An isoleucine sits at the heart of this site on the DNA replication protein DnaC from Chromatiaceae. It lies in a β-strand and offers a binder both a backbone to hydrogen-bond with and a greasy side chain to lean against. The binder here was a nanobody, altered step by step with replacements chosen by a script. All the structures and binding outcomes below were computed, not measured.

The target sequence: MCRGYAQRFEALRQRGSSLLLVGGPGTGKTHLACAILTEVIRTGRTGLLMSISGALRMLRDAYSPVAKRSEIESFALLTTPDLLVLDEVGVAIGTDAKRRAMLFDVLNARYGEMRPTILIGNLTAAEMETYLGERIMDRLLETGSPIVSFTWPSYRRSGCVV

The starting nanobody: QVQLVESGGGLVQPGGSLRLSCAASGFIFSDNDMYWVRQAPGKGPEWLSHMSSSNDEIKYTDSVKGRFTISRDNAKNTLYLQMNSLKPDDTAVYYCVAEIYLRYNIDYWGQGTQVTVSS

A model of the two together, with the target as the first chain:
């Protein structure tokens, strides 16, 4: 009877539980994530919003000979916030196995510390699983992290916007 | 593929009425729990109403009890929200939501329809 839908969203608002936001572009995913992040910050917790490419660039730049941050410091910037929001998951020109491995190390560390991550992508749930891999996906689902899928309107898929 | 398409939003004066519709496809409509959720500008989501699949049990949040009525037409695969006695505080994007378990338990949201209550 009661499915606990309101309870799951309340946990997101209060604790910043992990959340996967999927669906087509222009479907309100970022607005929802921003509203959650704002609520978390209002409770005195820390939060960070960035694109996945920005996060990977930060990690890559730590290996530069002129880097102002060590690798450990750059990793901590992504793993320490109470809530991390990564936008544009799955949009990758030049993404390789090394960059994906760095992302997965961040997500694993956050999972081990019970620190939630919101992942936003213009993709399906199946495509998100392919990108993250089964191990990360299973860990998110084991913690009861909701998957929210915004449906695509046919006019946006069929050509008026594309 | 699951699709939910909301319609029926618009501009209405305080005290007015609107009926929202949600056309559903890609799943067995009668077997799934359905929800109406709204998101006002700068605020988090607020679930408004729940219609259970099993006994057609219906719940409302306190802010809309007595003013809003959820219903569905299984022959048309359509969920409705009748909104009466609208107030400026009801201004929001309104989403139809289906909680569906296929491979994963996924909350599917439509694109939303805007309701604006203003003089």
């Amino acid at each position: 009877m009661c499915r606990g839908y309101a309870q799951r969203f309340e946990a997101l608002r209060q604790r910043g539980s992990s959340l996967l936001l999927v669906g087509g572009p222009g479907t309100g995913k970022t607005h929802l994530a921003c509203a959650i992040l704002t609520e978390v910050i209002r409770t005195g917790r820390t939060g960070l919003l960035m694109s996945i490419s920005g996060a990977l660039r930060m990690l890559r730049d730590a290996y530069s000979p002129v880097a102002k941050r060590s690798e450990i410091e750059s990793f901590a910037l992504l793993t320490t916030p109470d809530l991390l929001v990564l936008d544009e998951v799955g949009v990758a020109i030049g993404t390789d196995a090394k960059r994906r491995a760095m992302l997965f190390d961040v997500l694993n560390a956050r999972y081990g510390e019970m620190r939630p991550t919101i992942l936003i992508g213009n993709l399906t749930a199946a495509e998100m699983e392919t990108y993250l891999g089964e191990r990360i996906m299973d860990r998110l689902l084991e913690t009861g992290s909701p998957i929210v899928s915004f449906t695509w309107p046919s006019y946006r898929r069929s050509g008026c916007v594309v | 593929q699951v699709q939910l398409v909301e319609s029926g939003g618009g501009l209405v004066q305080p005290g007015g009425s609107l009926r929202l519709s949600c056309a559903a496809s890609g799943f067995i409509f009668s077997d799934n729990d359905m929800y109406w959720v709204r998101q006002a500008p700068g605020k988090g989501p607020e679930w408004l109403s729940h219609m259970s699949s099993s006994n057609d049990e219906i719940k409302y949040t306190d802010s809309v009890k007595g003013r809003f009525t959820i219903s569905r037409d299984n022959a048309k695969n359509t969920l409705y929200l009748q909104m009466n006695s609208l107030k400026p505080d009801d201004t929001a994007v309104y989403y139809c939501v289906a909680e569906i378990y296929l491979r994963y338990n996924i909350d599917y949201w439509g694109q939303g329809t805007q309701v604006t209550v203003s003089s």

Residues are numbered sequentially along each chain, not by an antibody scheme. At the start, the binder's CDR3 loop and the framework after it ran alongside that strand, with binder Asp107 and Trp109 making backbone hydrogen bonds along target Ile147, Ser149 and Thr151. Nearby, target Met137 and Leu141 formed a hydrophobic patch beside Glu129. Each step was compared with the parent sequence, meaning the best design up to that point.

The complex bearing I106T+D107E, both in CDR3, was predicted to be looser than that of the parent sequence. Binder Ile106 had rested against target Ile147, while Asp107 had formed a salt bridge with target Arg8. Threonine offers less hydrophobic surface, and glutamate holds the same charge farther out. The variant could not be placed reliably on the target, so its new contacts were unknown.

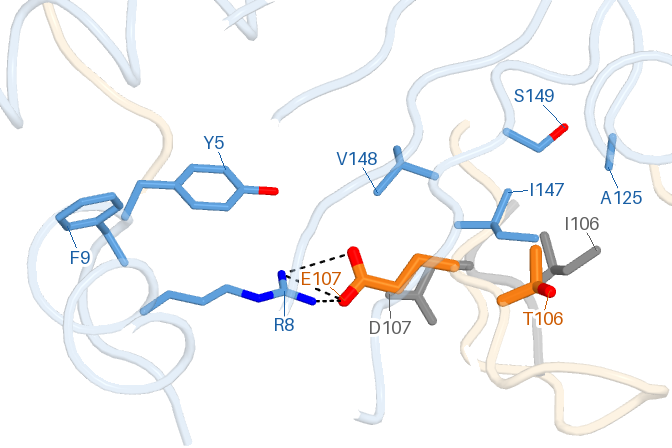
D107E and I106T near target Tyr5, Arg8 and Ile147, with old side chains in gray, new ones in orange and target residues in blue. Here and below, any dashes link polar atoms that lie close in one sampled model; the description keeps to bonds found in a majority of the models.

The CDR3 variant Y104K+N105V+D107I was modelled as binding less strongly than the parent sequence. Binder Tyr104 had covered the hydrophobic patch and hydrogen-bonded to target Glu129, while Asn105 only grazed the target. No dependable structure emerged, but putting a charge on that patch and removing the acid facing target Arg8 were both plausible costs.

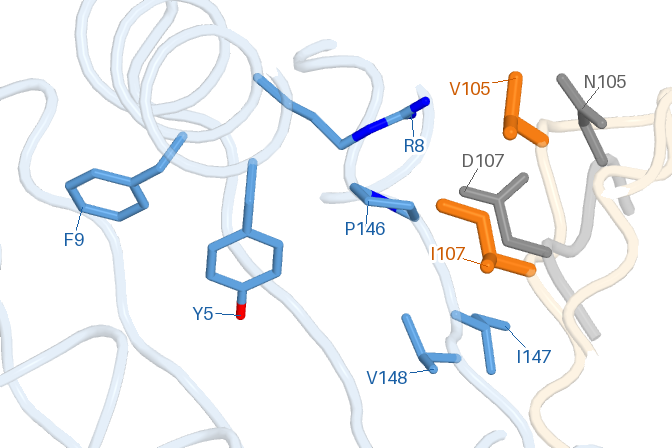
D107I and N105V beside target Tyr5, Arg8, Pro146 and Ile147.

I106N+Y108F pushed predicted binding downward. In CDR3, Tyr108 had lain across target Ser149 and Thr151; phenylalanine removed its hydroxyl, while asparagine made the neighbor of target Ile147 polar. The binder's placement became uncertain, and neither replacement could be blamed alone.

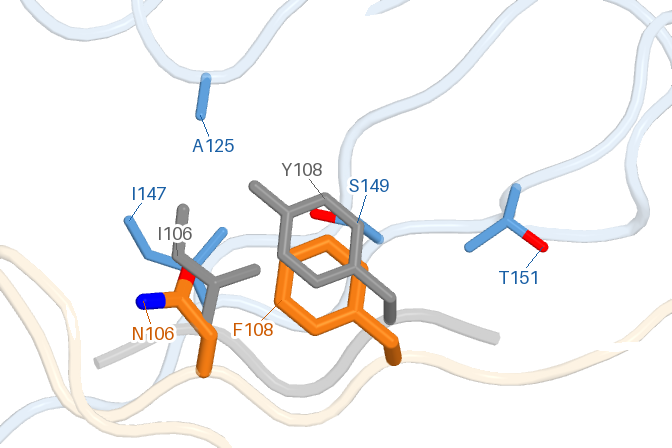
Y108F and I106N with target Ile147, Ser149 and Thr151.

With Y104W+D107E+Y108Q, the binder's computed hold on the target tightened, and this variant became the parent sequence. The binder shifted, and Trp104 kept the hydrogen bond to target Glu129 while its larger ring reached Leu140 and Ser145. Binder Glu107 paired with target Arg3 as well as Arg8, and Gln108 hydrogen-bonded to target Ser149 and Thr151, where tyrosine had merely rested.

Binder Asn105 also gained a backbone bond to target Ile147, though some packing was lost, including that of binder Ile106. Better coverage of the patch and a polar partner for the strand's hydroxyls may both have helped. D107E had already appeared in a losing pair, a reminder that the credit belonged to the combination.

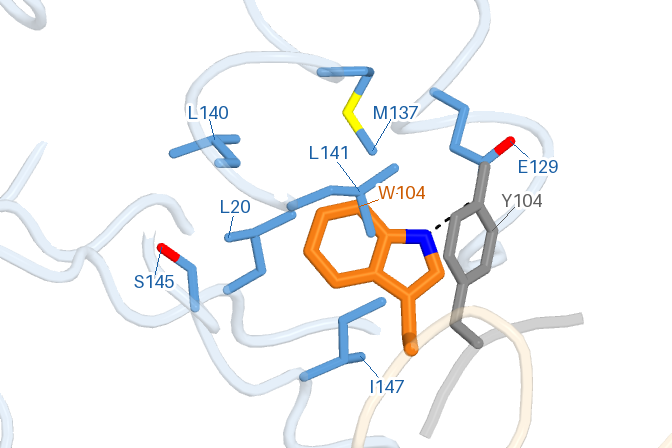
Y104W among target Glu129, Met137, Leu140, Leu141, Ser145 and Ile147.

In the R103N+W104M+Q108L variant, the predicted bond with the target was far weaker than in the parent sequence. CDR3's Arg103 had formed a salt bridge with target Glu129 and leaned on Leu141. The new contacts could not be resolved, but the binder had given up that charge, the broad ring of Trp104 and the hydrogen-bonding amide of Gln108 all at once.

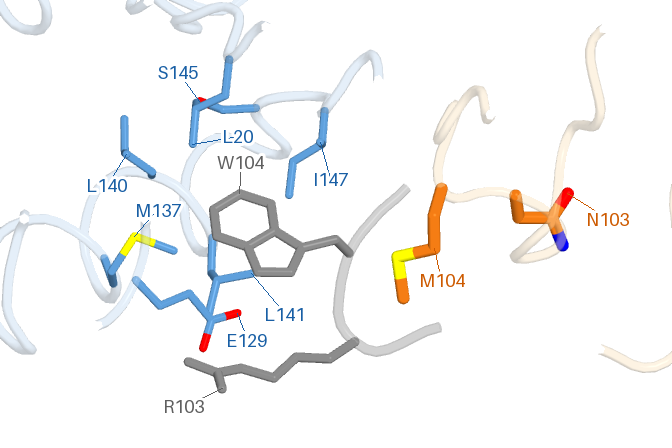
W104M and R103N laid onto the earlier design's pose, near target Glu129, Met137 and Leu141.

Predicted binding after E99Y+N105Y: reduced. In CDR3, Glu99 had been paired with target Arg3, and Asn105 had held target Ile147 through its backbone. Losing the acid or accommodating the bulky rings may have hurt, though there was no trustworthy complex to check this against.

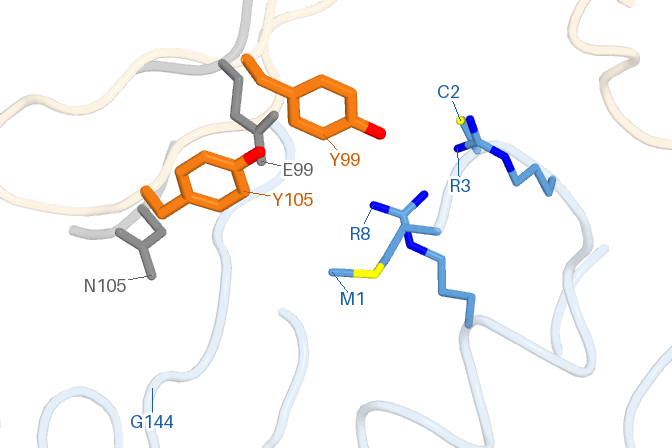
N105Y and E99Y near target Met1, Arg3, Arg8 and Gly144.

The complex carrying N55S+L102T+N105R was predicted to be far tighter, and all three replacements were carried forward. Position 55 in CDR2 and position 102 in CDR3 had no steady target contact before or after. Binder Arg105 kept the backbone bond to target Ile147 but sat near target Arg15, normally an unfavorable meeting of like charges. Elsewhere, binder Trp104 gained packing against target Leu20 and Glu129, and binder Ile106 returned to Ile147. The loop may have seated better, but the replaced residues' own contacts did not explain the gain.

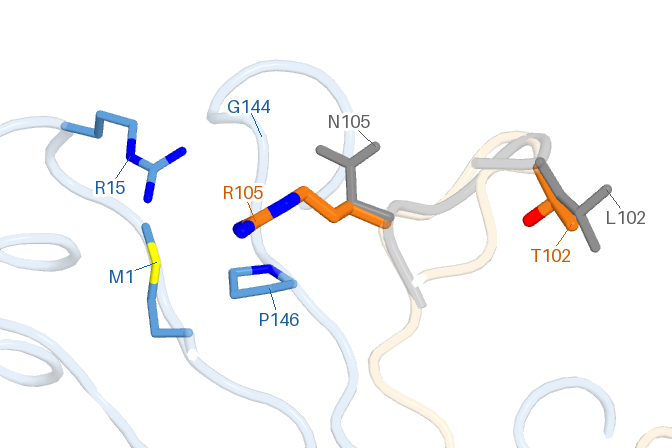
N105R and L102T with target Met1, Arg15, Gly144 and Pro146.

The R103F+R105H variant was computed to bind much less strongly than the parent sequence. Phenylalanine could not reproduce the salt bridge from binder Arg103 to target Glu129. Histidine should have eased any repulsion from target Arg15, yet that did not rescue the pair, whose arrangement on the target remained unclear.

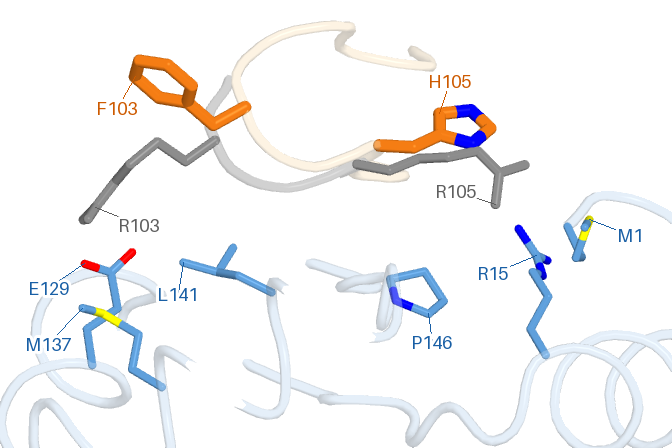
R105H and R103F overlaid on the earlier design's pose, beside target Arg15, Glu129 and Leu141.

Y35N+R103Q+Q108F drove predicted binding sharply downward. The binder shifted, with Gln103 only brushing target Glu129 and Leu141, which arginine had engaged. Binder Phe108 still touched target Ser149 but lost glutamine's hydrogen bonds to it and to Thr151. Position 35 in CDR1 had no stable contact in either structure, so the lost polar interactions in CDR3 were the likelier cause.

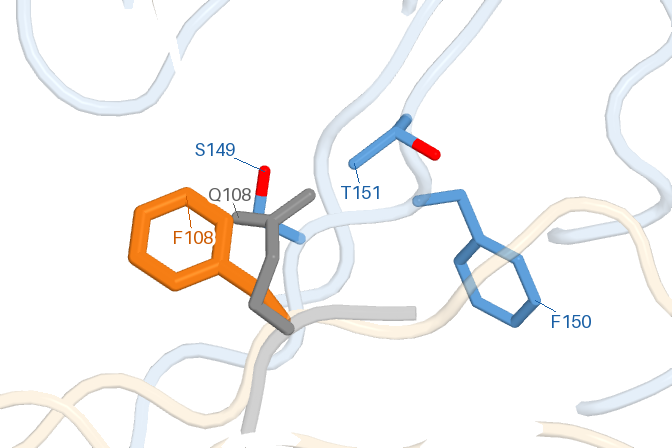
Q108F against target Ser149, Phe150 and Thr151.

With R103Y+R105K+Q108K, the modelled hold on the target loosened greatly. Binder position 105 stayed positive, but position 103 lost the charge that complemented target Glu129. At 108, lysine can only donate hydrogen bonds to the strand's hydroxyls, whereas glutamine can also accept them. Without a reliable structure, these remained chemical guesses.

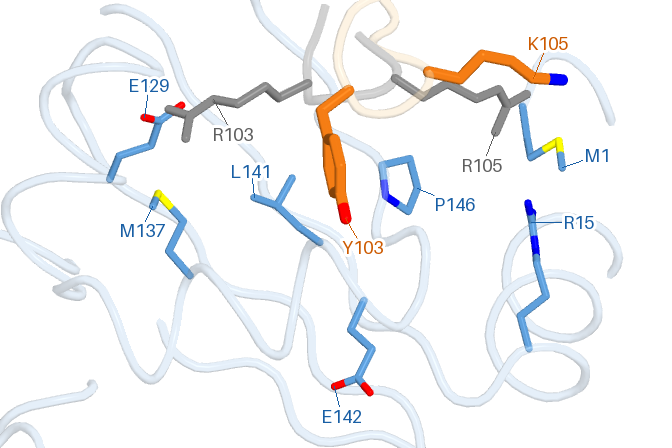
R103Y and R105K placed on the earlier design's pose, near target Arg15, Glu129 and Leu141.

In the R105S+E107N+Q108L variant, the bond with the target was expected to be much weaker than in the parent sequence. Binder Glu107 had been paired with target Arg8, and Gln108 with target Ser149 and Thr151. No clear binding geometry appeared, but asparagine cannot make a salt bridge and leucine's side chain cannot hydrogen-bond.

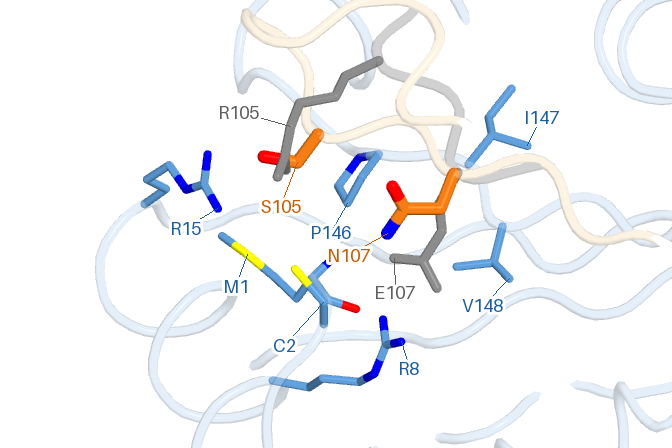
E107N and R105S laid onto the earlier design's pose, with target Arg8, Arg15 and Ile147.

Predicted binding after I28T+F29V: improved, so both replacements entered the parent sequence. These CDR1 positions had no lasting contact with the target in either form, and the only change noted at the interface was that binder Gln111 left target Pro153. An indirect effect of the smaller side chains was possible, but the contacts offered no explanation.

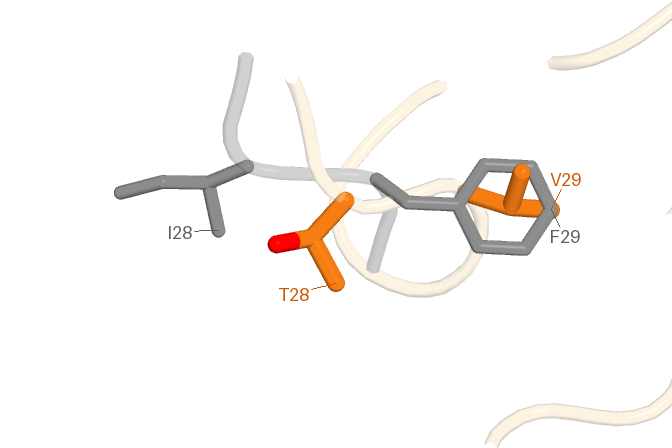
I28T and F29V, with no target residue close enough to be drawn.

The complex with Y35H+K59E was predicted to be far looser than that of the parent sequence. Binder Tyr35 by now hydrogen-bonded to target Arg3, whereas histidine lay against target Met1. In CDR2, Lys59 had only skimmed Met1, and Glu59 formed a new salt bridge with Arg3. Meanwhile, binder Glu107 lost its own bridge to Arg3 and binder His50 lost contact with Met1. The new ion pair may have come at the expense of existing interactions.

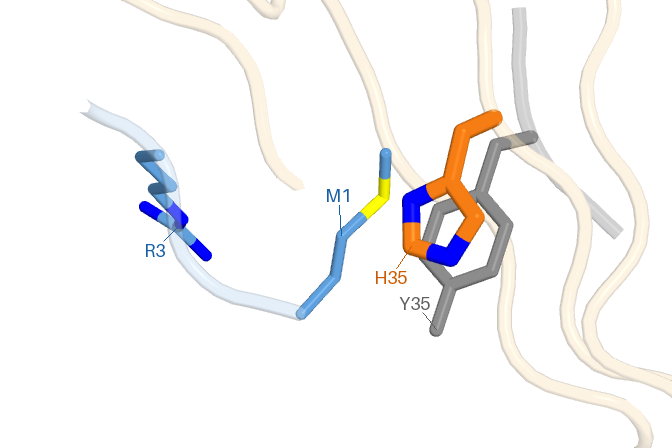
Y35H beside target Met1 and Arg3.

The S53G+S54G+D56G variant was modelled as binding about as strongly as the parent sequence and was not kept. These CDR2 positions made no steady contact before or after, which may be why removing their side chains mattered little. Binder Gln108 lost its hydrogen bond to the backbone of target Ser149 without an evident cost.

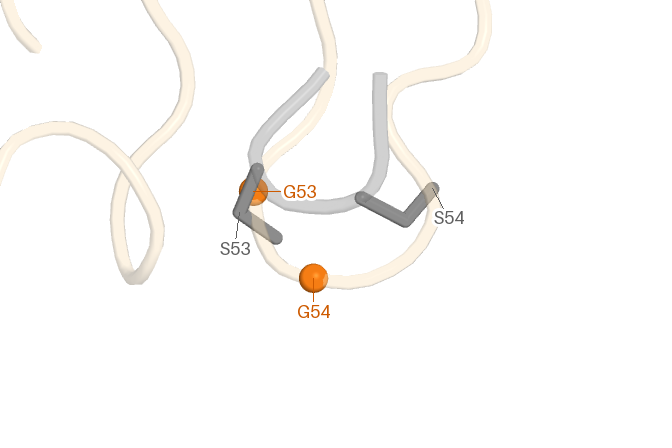
S53G and S54G, with no target residue near enough to show.

D56G+I58T left predicted binding about where it was, and the parent sequence stayed. Neither the old nor the new CDR2 residues engaged the target consistently, again suggesting a tolerant stretch.

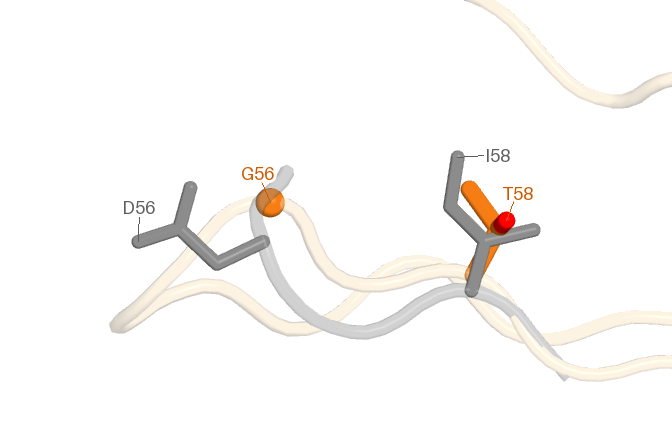
D56G and I58T, with no target residue within drawing distance.

With Y101R+W104F+Q108Y, the binder's computed grip loosened greatly. CDR3 position 101 stayed out of steady contact. Binder Phe104 still met the hydrophobic patch but lost tryptophan's reach to target Leu20 and Ser145, and its ring had no donor for Glu129. Binder Tyr108 lay on the strand without glutamine's hydrogen bonds, and binder Tyr35 and Glu99 both let go of target Arg3. Aromatic packing alone was apparently not enough.

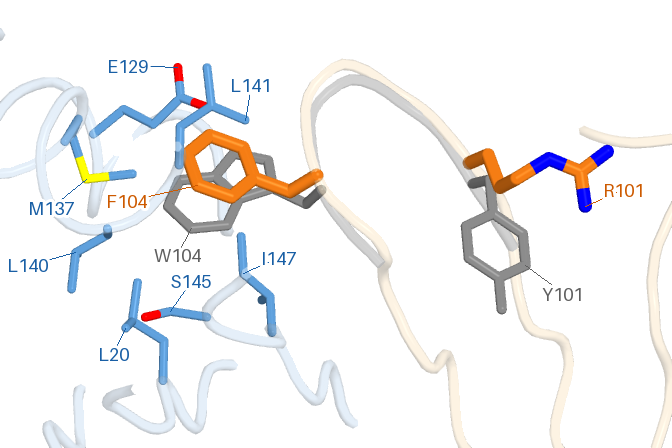
W104F and Y101R with target Leu20, Glu129, Met137, Leu141 and Ile147.

In the R103W+W104L+Q108M variant, the predicted bond with the target was far weaker. Binder Arg103 had at this stage simply rested on target Leu141, next to Trp104 in the patch. The new contacts were indeterminate, but leucine is smaller than tryptophan and offers nothing to target Glu129, while methionine is a poor substitute for glutamine's amide.

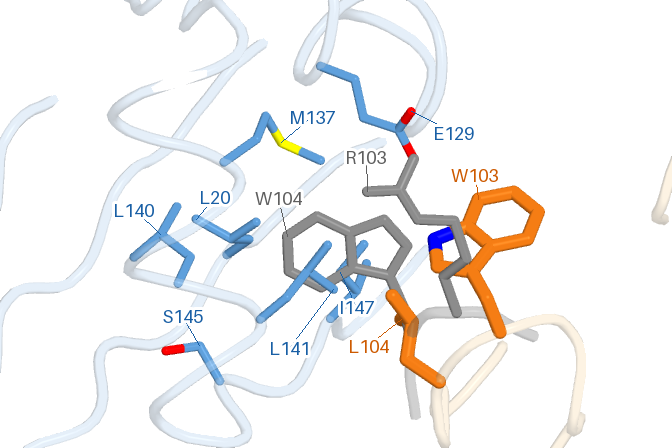
W104L and R103W overlaid on the earlier design's pose, among target Glu129, Met137, Leu140 and Leu141.

Predicted binding after H50R+E107M+Q108H: greatly reduced. His50 in CDR2 had touched target Met1, binder Glu107 had bridged target Arg3 and Arg8, and binder Gln108 had bonded to the strand. Adding a positive charge and removing a negative one near those arginines probably suited the site poorly, though the variant found no convincing position on the target.

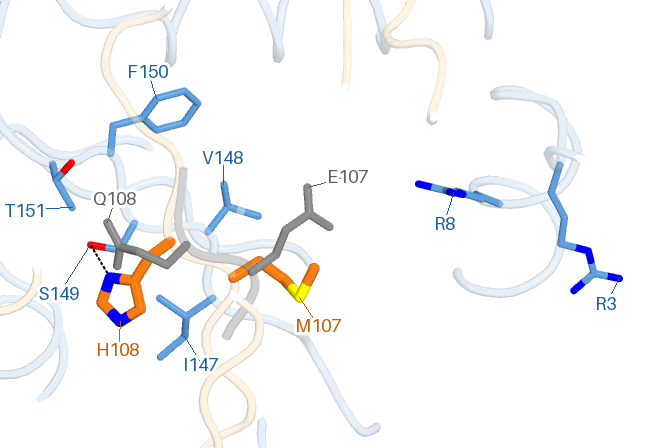
E107M and Q108H near target Arg3, Arg8, Ser149 and Thr151.

The best design overall carried I28T+F29V+N55S+L102T+Y104W+N105R+D107E+Y108Q. It was predicted to bind far better than the starting nanobody, and its interface was modelled with confidence.

Its sequence: QVQLVESGGGLVQPGGSLRLSCAASGFTVSDNDMYWVRQAPGKGPEWLSHMSSSSDEIKYTDSVKGRFTISRDNAKNTLYLQMNSLKPDDTAVYYCVAEIYTRWRIEQWGQGTQVTVSS

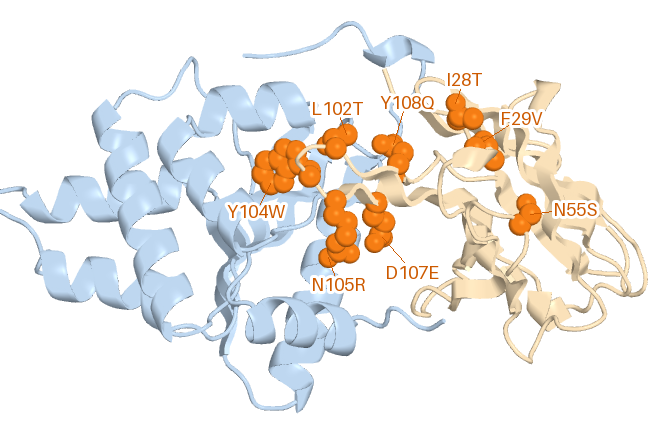
The whole final complex, with the target in pale blue, the binder in pale orange and side chains that differ from the start as orange spheres.

The predictions favored a binder that paired its backbone with the target strand from Ile147 to Thr151, here through binder positions 105, 107 and 109. On that footing, they favored tryptophan at 104, broad enough to cover target Leu20, Met137, Leu140 and Leu141 while hydrogen-bonding to Glu129. They also favored a hydrophobic residue at 106 against target Ile147, acids at 99 and 107 facing the target's Arg3 and Arg8 region, and glutamine at 108 for target Ser149 and Thr151. Arginine at 103 was worth keeping, since every variant that replaced it fared far worse. All these preferences were inferred from grouped replacements, and binder Arg105 in particular belonged to a large gain that its own contacts did not explain.

Binder positions 53, 54, 56 and 58 tolerated the smaller residues tried, and trimming 28 and 29 helped for no visible reason. The predictions argued against combinations that shrank the ring at 104, made 106 polar, stripped the charge from 99, 103 or 107, gave up the amide at 108, or disturbed the binder's existing partners for target Arg3.